Engineer: What surface does the binder cover?

Analyst: It covers an exposed strand edge and the flanking helices and loops of a non-specific protein-tyrosine kinase from Bacillaceae. All structures and outcomes here are predictions, with no measured affinities behind them.

Engineer: The target sequence is: MRCLLSYTNPYSSIAEQYRSTRTNLYFLTKKSGKKILLVTSPKKGAGKTTTLINLAISMVKGNERVLIIDANFRNPSLHTILKLQNRTGLIDVLKGDYSYENVVQQTYIIGLEVLTSGDTRTSALEELGTNKMTELLNRISTSYDTVLIDAPSVLEAAEARFLASKSDGVILITNRFVTKIEEIAKTQKALEVAKATIIGVVLNEKNNSFLEEYFF

The starting 68-residue minibinder is: MKIFKFDDKDFIIIILFGGSAQVYLKQDEDGLYHLKINYKNEEKYKIFKSLAEVYEYLLELYDEIKKQ

Computed backbone of the complex, before any changes:
Amino acid sequence: MRCLLSYTNPYSSIAEQYRSTRTNLYFLTKKSGKKILLVTSPKKGAGKTTTLINLAISMVKGNERVLIIDANFRNPSLHTILKLQNRTGLIDVLKGDYSYENVVQQTYIIGLEVLTSGDTRTSALEELGTNKMTELLNRISTSYDTVLIDAPSVLEAAEARFLASKSDGVILITNRFVTKIEEIAKTQKALEVAKATIIGVVLNEKNNSFLEEYFF
Amino acid sequence: MKIFKFDDKDFIIIILFGGSAQVYLKQDEDGLYHLKINYKNEEKYKIFKSLAEVYEYLLELYDEIKKQ
């Protein structure tokens, strides 16, 4: 498909924006001591998971070891996007059946690893709010420079606030066609109640072709 | 305006896709949001009372940039 509107090099511009924000990501994570970052959105449809993966790649290119955790138990998608197995994952670690070291998967991107959700057809939302999750995150943080948690949307899933309360900071993913201004205010209030701090905001468009540029 | 120090824990990073702007956001001790935008060698500086107001301004700015 060709663009006739002088929308030149959108893939180059997007990739350059991730590169240009790498210094700020360094201060957000390694320099500030913030390791466990929750990635969420006010509501569905903002491009949260795609943006999360692109942020992780940018951090890896900055010589970080990055783990992505799929805690979106309602709609887990990391294993599909990254072509990973999802028979065992976070849910099995929280139940005590496995250590996380035996369940974490390497991706084809050196420095980027993933802990998928596992089989979440049985509700495990209560486990996300427990000390088991907190203890797991503390252990994981000793082995990685940054941990990114893929969480369900704040206004549609109560567990997002529990996850946020266990994080060092929240990166809020928004979309100029989907996210309403009122939803930003409601989300900020909900996260404040959970004593969570928004430390980053991403404003997306609907186009998902950026991920193809980074992977292919 | 308070000078931002390197190890300050109170800054918020804004990432705009589809444009070439560099956007910095910081909340001060009084809860006000200080927005600095570098775009085409121009620097814009704005103060807002809420993140929602910042977001509204960024939407307007983004739409204006895309029209050019």

How do they fit together?

Analyst: The binder's first strand pairs with the target backbone at Ile199, Val201 and Leu203. Its helix lies across target Ile181, Ile184 and Leu203, and forms salt bridges to target Arg176 and Glu205.

Engineer: Binder Leu16, in that strand, rests against target Leu203. What does Leu16→Tyr do?

Analyst: The ranking hardly moves, so the start remains the running best. Tyrosine trades Leu203 for packing and a backbone hydrogen bond with target Gln17, perhaps an even exchange.

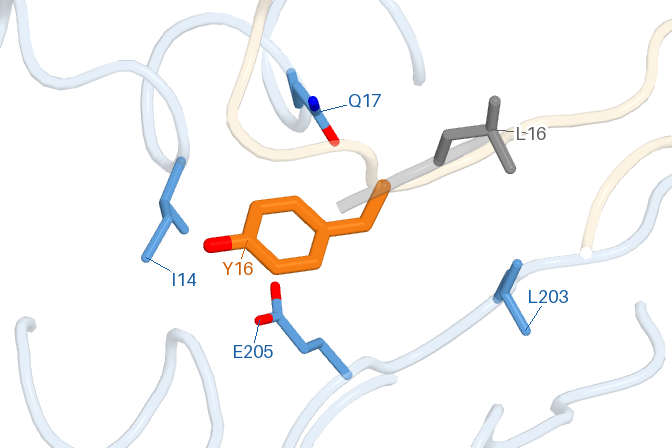
Leu16→Tyr, with the old side chain gray, the new one orange, and target residues including Gln17 and Leu203 blue. The close-ups each come from a single predicted structure, whose polar contacts are dashed; some don't hold up in repeat predictions, and the text doesn't count them.

Engineer: In the binder helix, Leu51 contacts target Ile184 and Gln188, while Ala52 grazes target Ile181, Ile184 and Ala185. What about Leu51→Met/Ala52→Tyr?

Analyst: This candidate ranks about the same and is set aside. Methionine contacts target Gln188, and tyrosine lies against target Ile181 and Ala185. The binder shifts and its Tyr24 gains a hydrogen bond to target Asn24, apparently without net benefit.

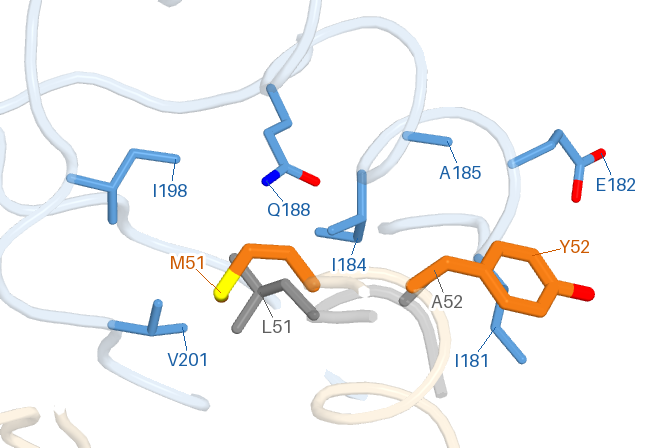
Leu51→Met/Ala52→Tyr beside target Ile181, Ile184, Ala185 and Gln188.

Engineer: Binder Ile13 pairs with the target strand and touches target Asn24 and Leu28; Gly19, in a binder loop, skims target Gln17. How does Ile13→Val/Gly19→Ile fare?

Analyst: It ranks far better and becomes the running best. Valine keeps the same contacts, the new isoleucine's backbone hydrogen-bonds to target Gln17, and binder Ile12 gains target Ile198. Replacing glycine may steady the loop, but neither mutation can be credited alone.

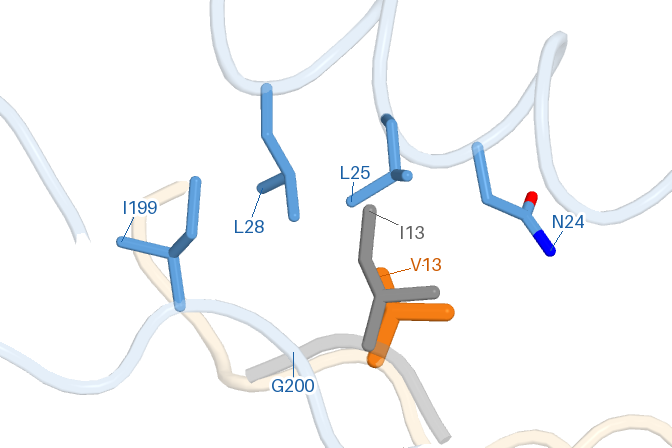
Ile13→Val near target Asn24, Leu28 and Ile199.

Engineer: And Leu51→Val/Leu59→Ile? The first leucine meets target Ile184 and Gln188, the second target Arg176, Ile181 and Leu203.

Analyst: There is no real change, and both leucines stay. The replacements lose target Ile184 and Ile181 respectively, and binder Tyr55 loses a hydrogen bond to target Thr174. Binder Asp8 gains target Lys31, which might compensate.

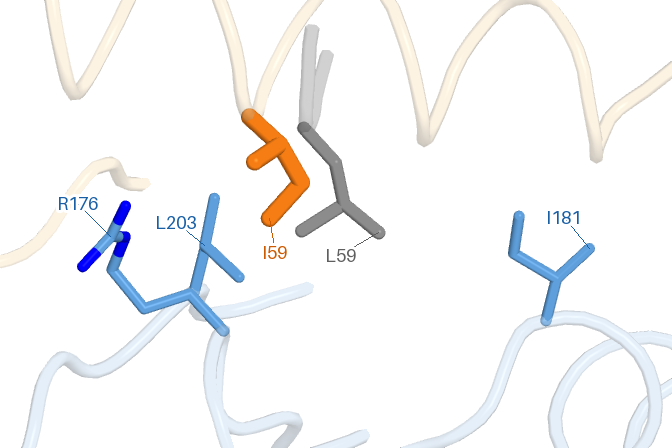
Leu59→Ile among target Arg176, Ile181 and Leu203.

Engineer: Binder Phe17, just past the strand, touches target Gln17, Tyr18, Val202 and Asn204, and pairs with the backbone of target Leu203. What follows from Phe17→Gln?

Analyst: By the model it is more likely to bind, so it is carried forward. Glutamine keeps the pairing and the Asn204 contact, and hydrogen-bonds to the backbone of target Glu205 and Lys206, although binder Tyr62 loses its bond to Glu205. A slimmer, flexible side chain may suit this spot.

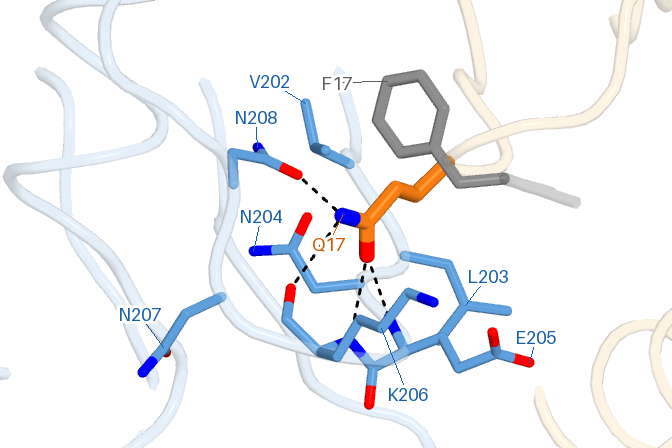
Phe17→Gln alongside target Leu203, Asn204, Glu205 and Lys206.

Engineer: Lys9→Asn/Gln17→Met replaces that hydrogen-bonding glutamine and a loop lysine that brushes target Lys31 and Ser32. What happens?

Analyst: It ranks roughly level and is not kept. Asparagine contacts both those residues and bonds to the Lys31 backbone. Methionine lies against target Tyr18, Val202, Leu203 and Asn204, so packing may substitute for glutamine's side-chain bonds, though the paired mutation clouds that reading.

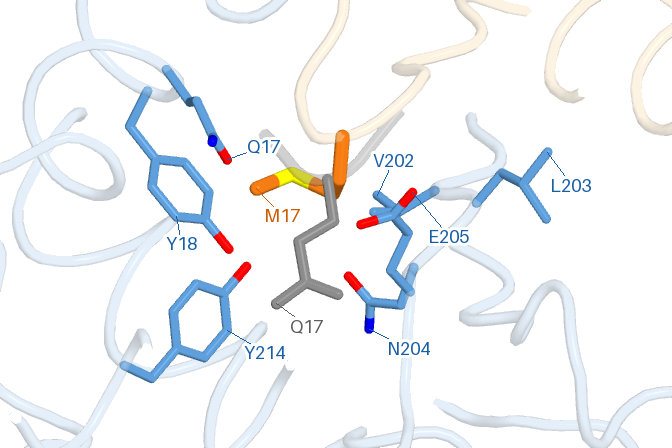
Gln17→Met with target Tyr18, Val202, Leu203 and Asn204.

Engineer: Binder Ser20 hydrogen-bonds from its loop to the backbone of target Glu16 and Gln17. What about Ser20→Asp?

Analyst: The model finds it about as likely to bind, so serine stays. Aspartate bonds to the target's own Ser20 instead, seemingly swapping one polar attachment for another.

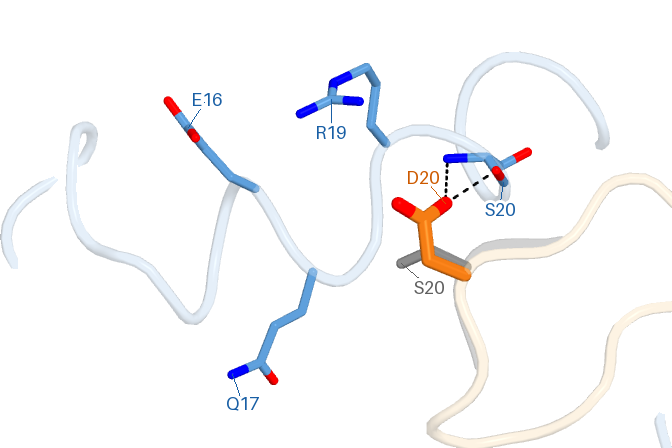
Binder Ser20→Asp near target Glu16, Gln17 and Ser20.

Engineer: Leu58, in the binder helix, only just reaches target Leu203. How does Leu58→Tyr do?

Analyst: It ranks far worse and is dropped. Tyrosine does settle against Leu203, but among other shifts, binder Gln17 loses its bonds to target Glu205 and Lys206, and binder Tyr55 trades target Thr179 for Ile181. The bulky ring may displace its neighbours.

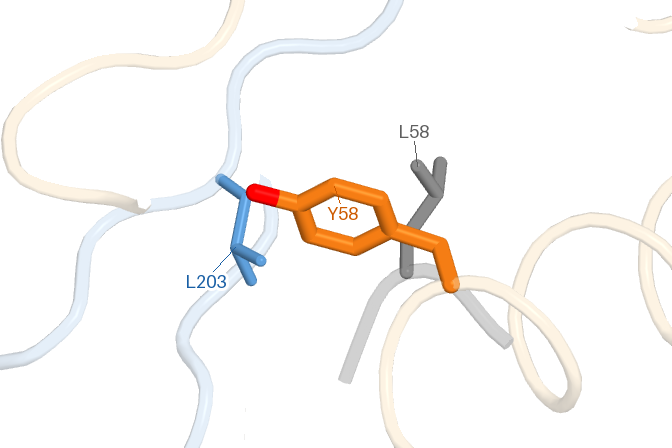
Leu58→Tyr next to target Leu203.

Engineer: The backbone of binder loop residue Ala21 hydrogen-bonds to target Ser20 and Asn24. What does Ala21→Val give?

Analyst: A candidate less likely to bind, by the model, so alanine remains. Valine loses those bonds and merely grazes target Ser20. Its branched side chain probably keeps the loop from approaching closely.

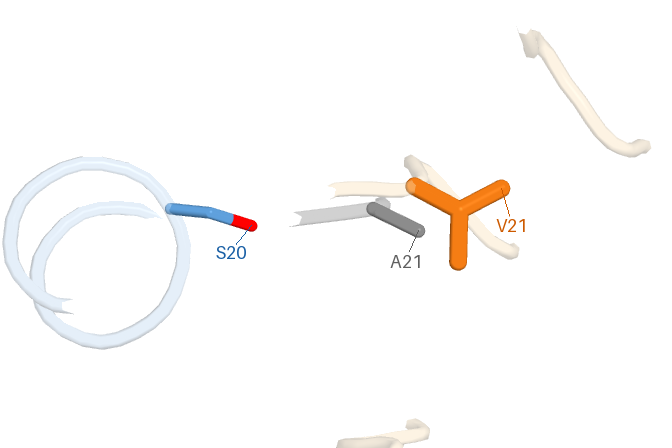
Ala21→Val beside target Ser20.

Engineer: Take Ser20→Asn/Leu51→Tyr, where the serine bonds to target Glu16 and Gln17 and the leucine touches target Ile184 and Gln188.

Analyst: That pair ranks far worse, leaving the running best unchanged. Asparagine bonds to target Ser20 and tyrosine adds target Ile198, while binder Ile12 loses target Ile198 and Gly200. Placing a hydroxyl among nonpolar residues could be costly, but either mutation might be responsible.

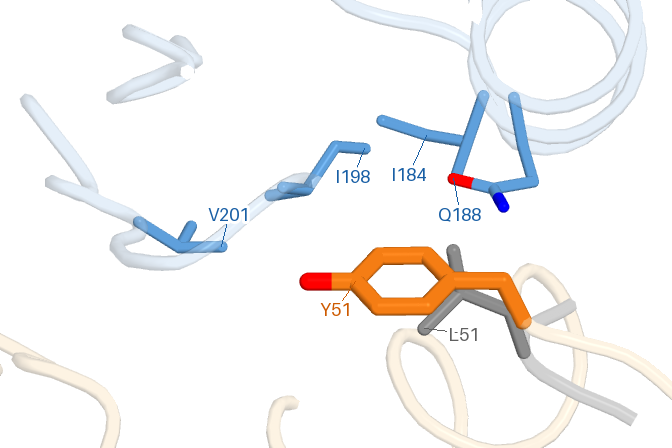
Leu51→Tyr among target Ile184, Gln188, Ile198 and Val201.

Engineer: Asp63, on the binder helix, forms a salt bridge with target Arg176. And Asp63→Glu?

Analyst: The ranking holds steady, and aspartate is retained. Glutamate makes the same bridge, suggesting that either length can present the charge.

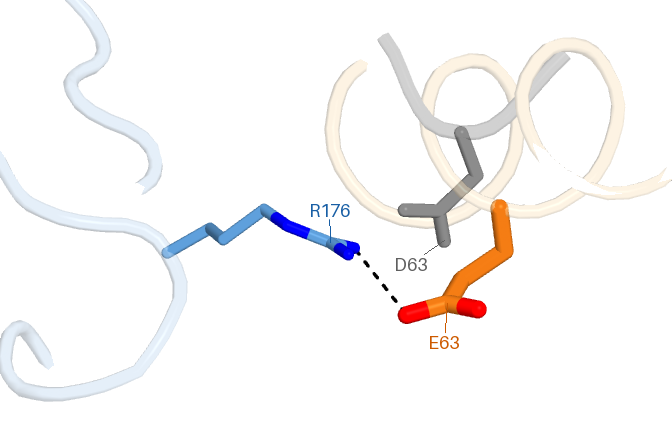
Asp63→Glu with target Arg176.

Engineer: What about Leu58→Met, at the leucine that skims target Leu203?

Analyst: It makes little difference and is not adopted. Methionine's contact is just as faint; a flexible chain presumably fits where tyrosine's ring is disruptive.

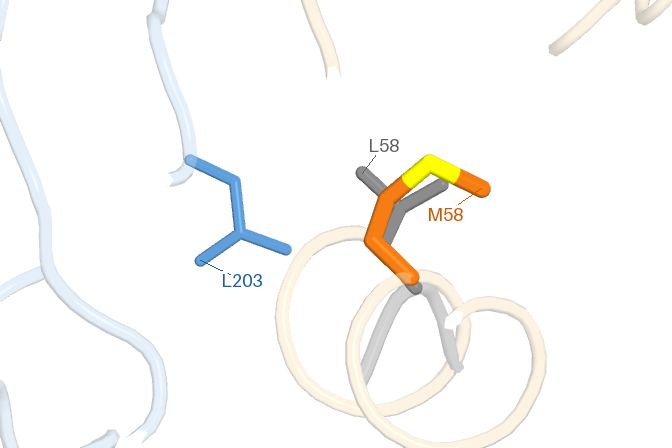
Leu58→Met near target Leu203.

Engineer: Binder Tyr62 lies against target Arg176, Leu203 and Glu205. How does Tyr62→Phe compare?

Analyst: By the model it is far less likely to bind, so tyrosine stays. Phenylalanine retains only Leu203, while binder Gln17 loses its bond to target Lys206 and binder Tyr55 loses target Thr179. The hydroxyl may seat the ring between the charged residues, even without a hydrogen bond to Glu205 in the running best.

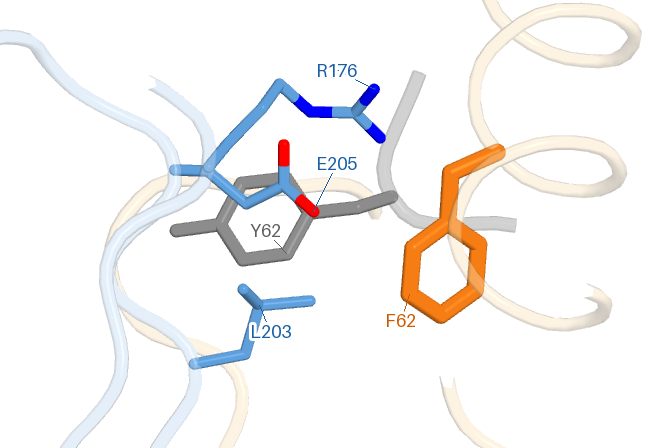
Tyr62→Phe beside target Arg176, Leu203 and Glu205.

Engineer: And Leu51→Phe, replacing the leucine against target Ile184 and Gln188?

Analyst: This ranks better and becomes the running best. The ring keeps both contacts and reaches target Ile198 and Val201, plausibly filling a hydrophobic hollow without tyrosine's polar hydroxyl. Binder Gln17 also gains target Tyr214.

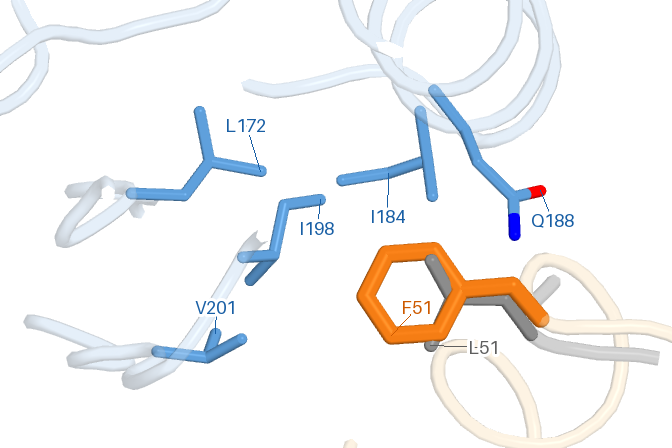
Leu51→Phe among target Leu172, Ile184, Gln188, Ile198 and Val201.

Engineer: Binder Lys9 now rests on target Ser32. What does Lys9→Gly do?

Analyst: The result is essentially a tie, and lysine stays. Glycine scarcely reaches Ser32, while binder Ser20 gains packing against target Glu16. The lysine side chain seems dispensable.

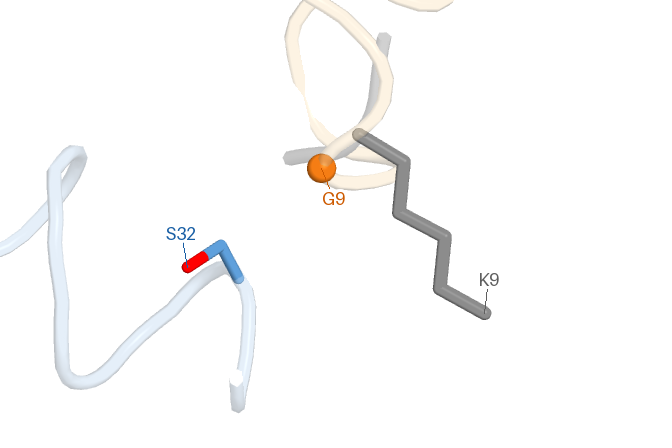
Lys9→Gly next to target Ser32.

Engineer: Which design is best overall?

Analyst: The one carrying Ile13→Val/Phe17→Gln/Gly19→Ile/Leu51→Phe. It ranks far better than the start, and its interface is predicted with confidence. Its sequence is: MKIFKFDDKDFIVIILQGISAQVYLKQDEDGLYHLKINYKNEEKYKIFKSFAEVYEYLLELYDEIKKQ

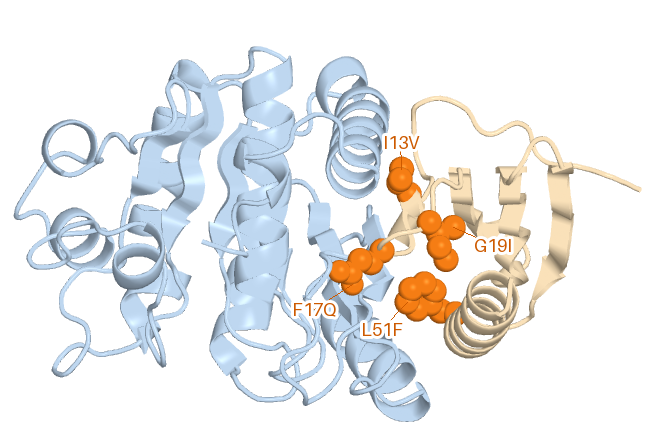
The final complex, with the target pale blue, the binder pale orange and side chains that differ from the start as orange spheres.

Engineer: What does this target want from a binder?

Analyst: The predictions favor a nonpolar strand, here binder Ile12, Val13, Ile15 and Leu16, paired along target Ile199 to Leu203. In the following binder loop, they favor a flexible side chain such as glutamine at 17 and a small one at 21. Binder Val13 and Ile19 are supported only as a pair.

On the binder helix, they favor Phe51 reaching target Ile198 and Val201, and Tyr62 against target Arg176, Leu203 and Glu205. Binder Tyr55 and Leu59 supply further packing, while an acid at binder position 63 bridges to target Arg176, and binder Lys66 to target Glu205.

They disfavor valine at binder position 21, tyrosine at 58, removal of the hydroxyl at 62, and asparagine at 20 combined with tyrosine at 51. Added bulk appears useful only where the surrounding contacts largely survive it.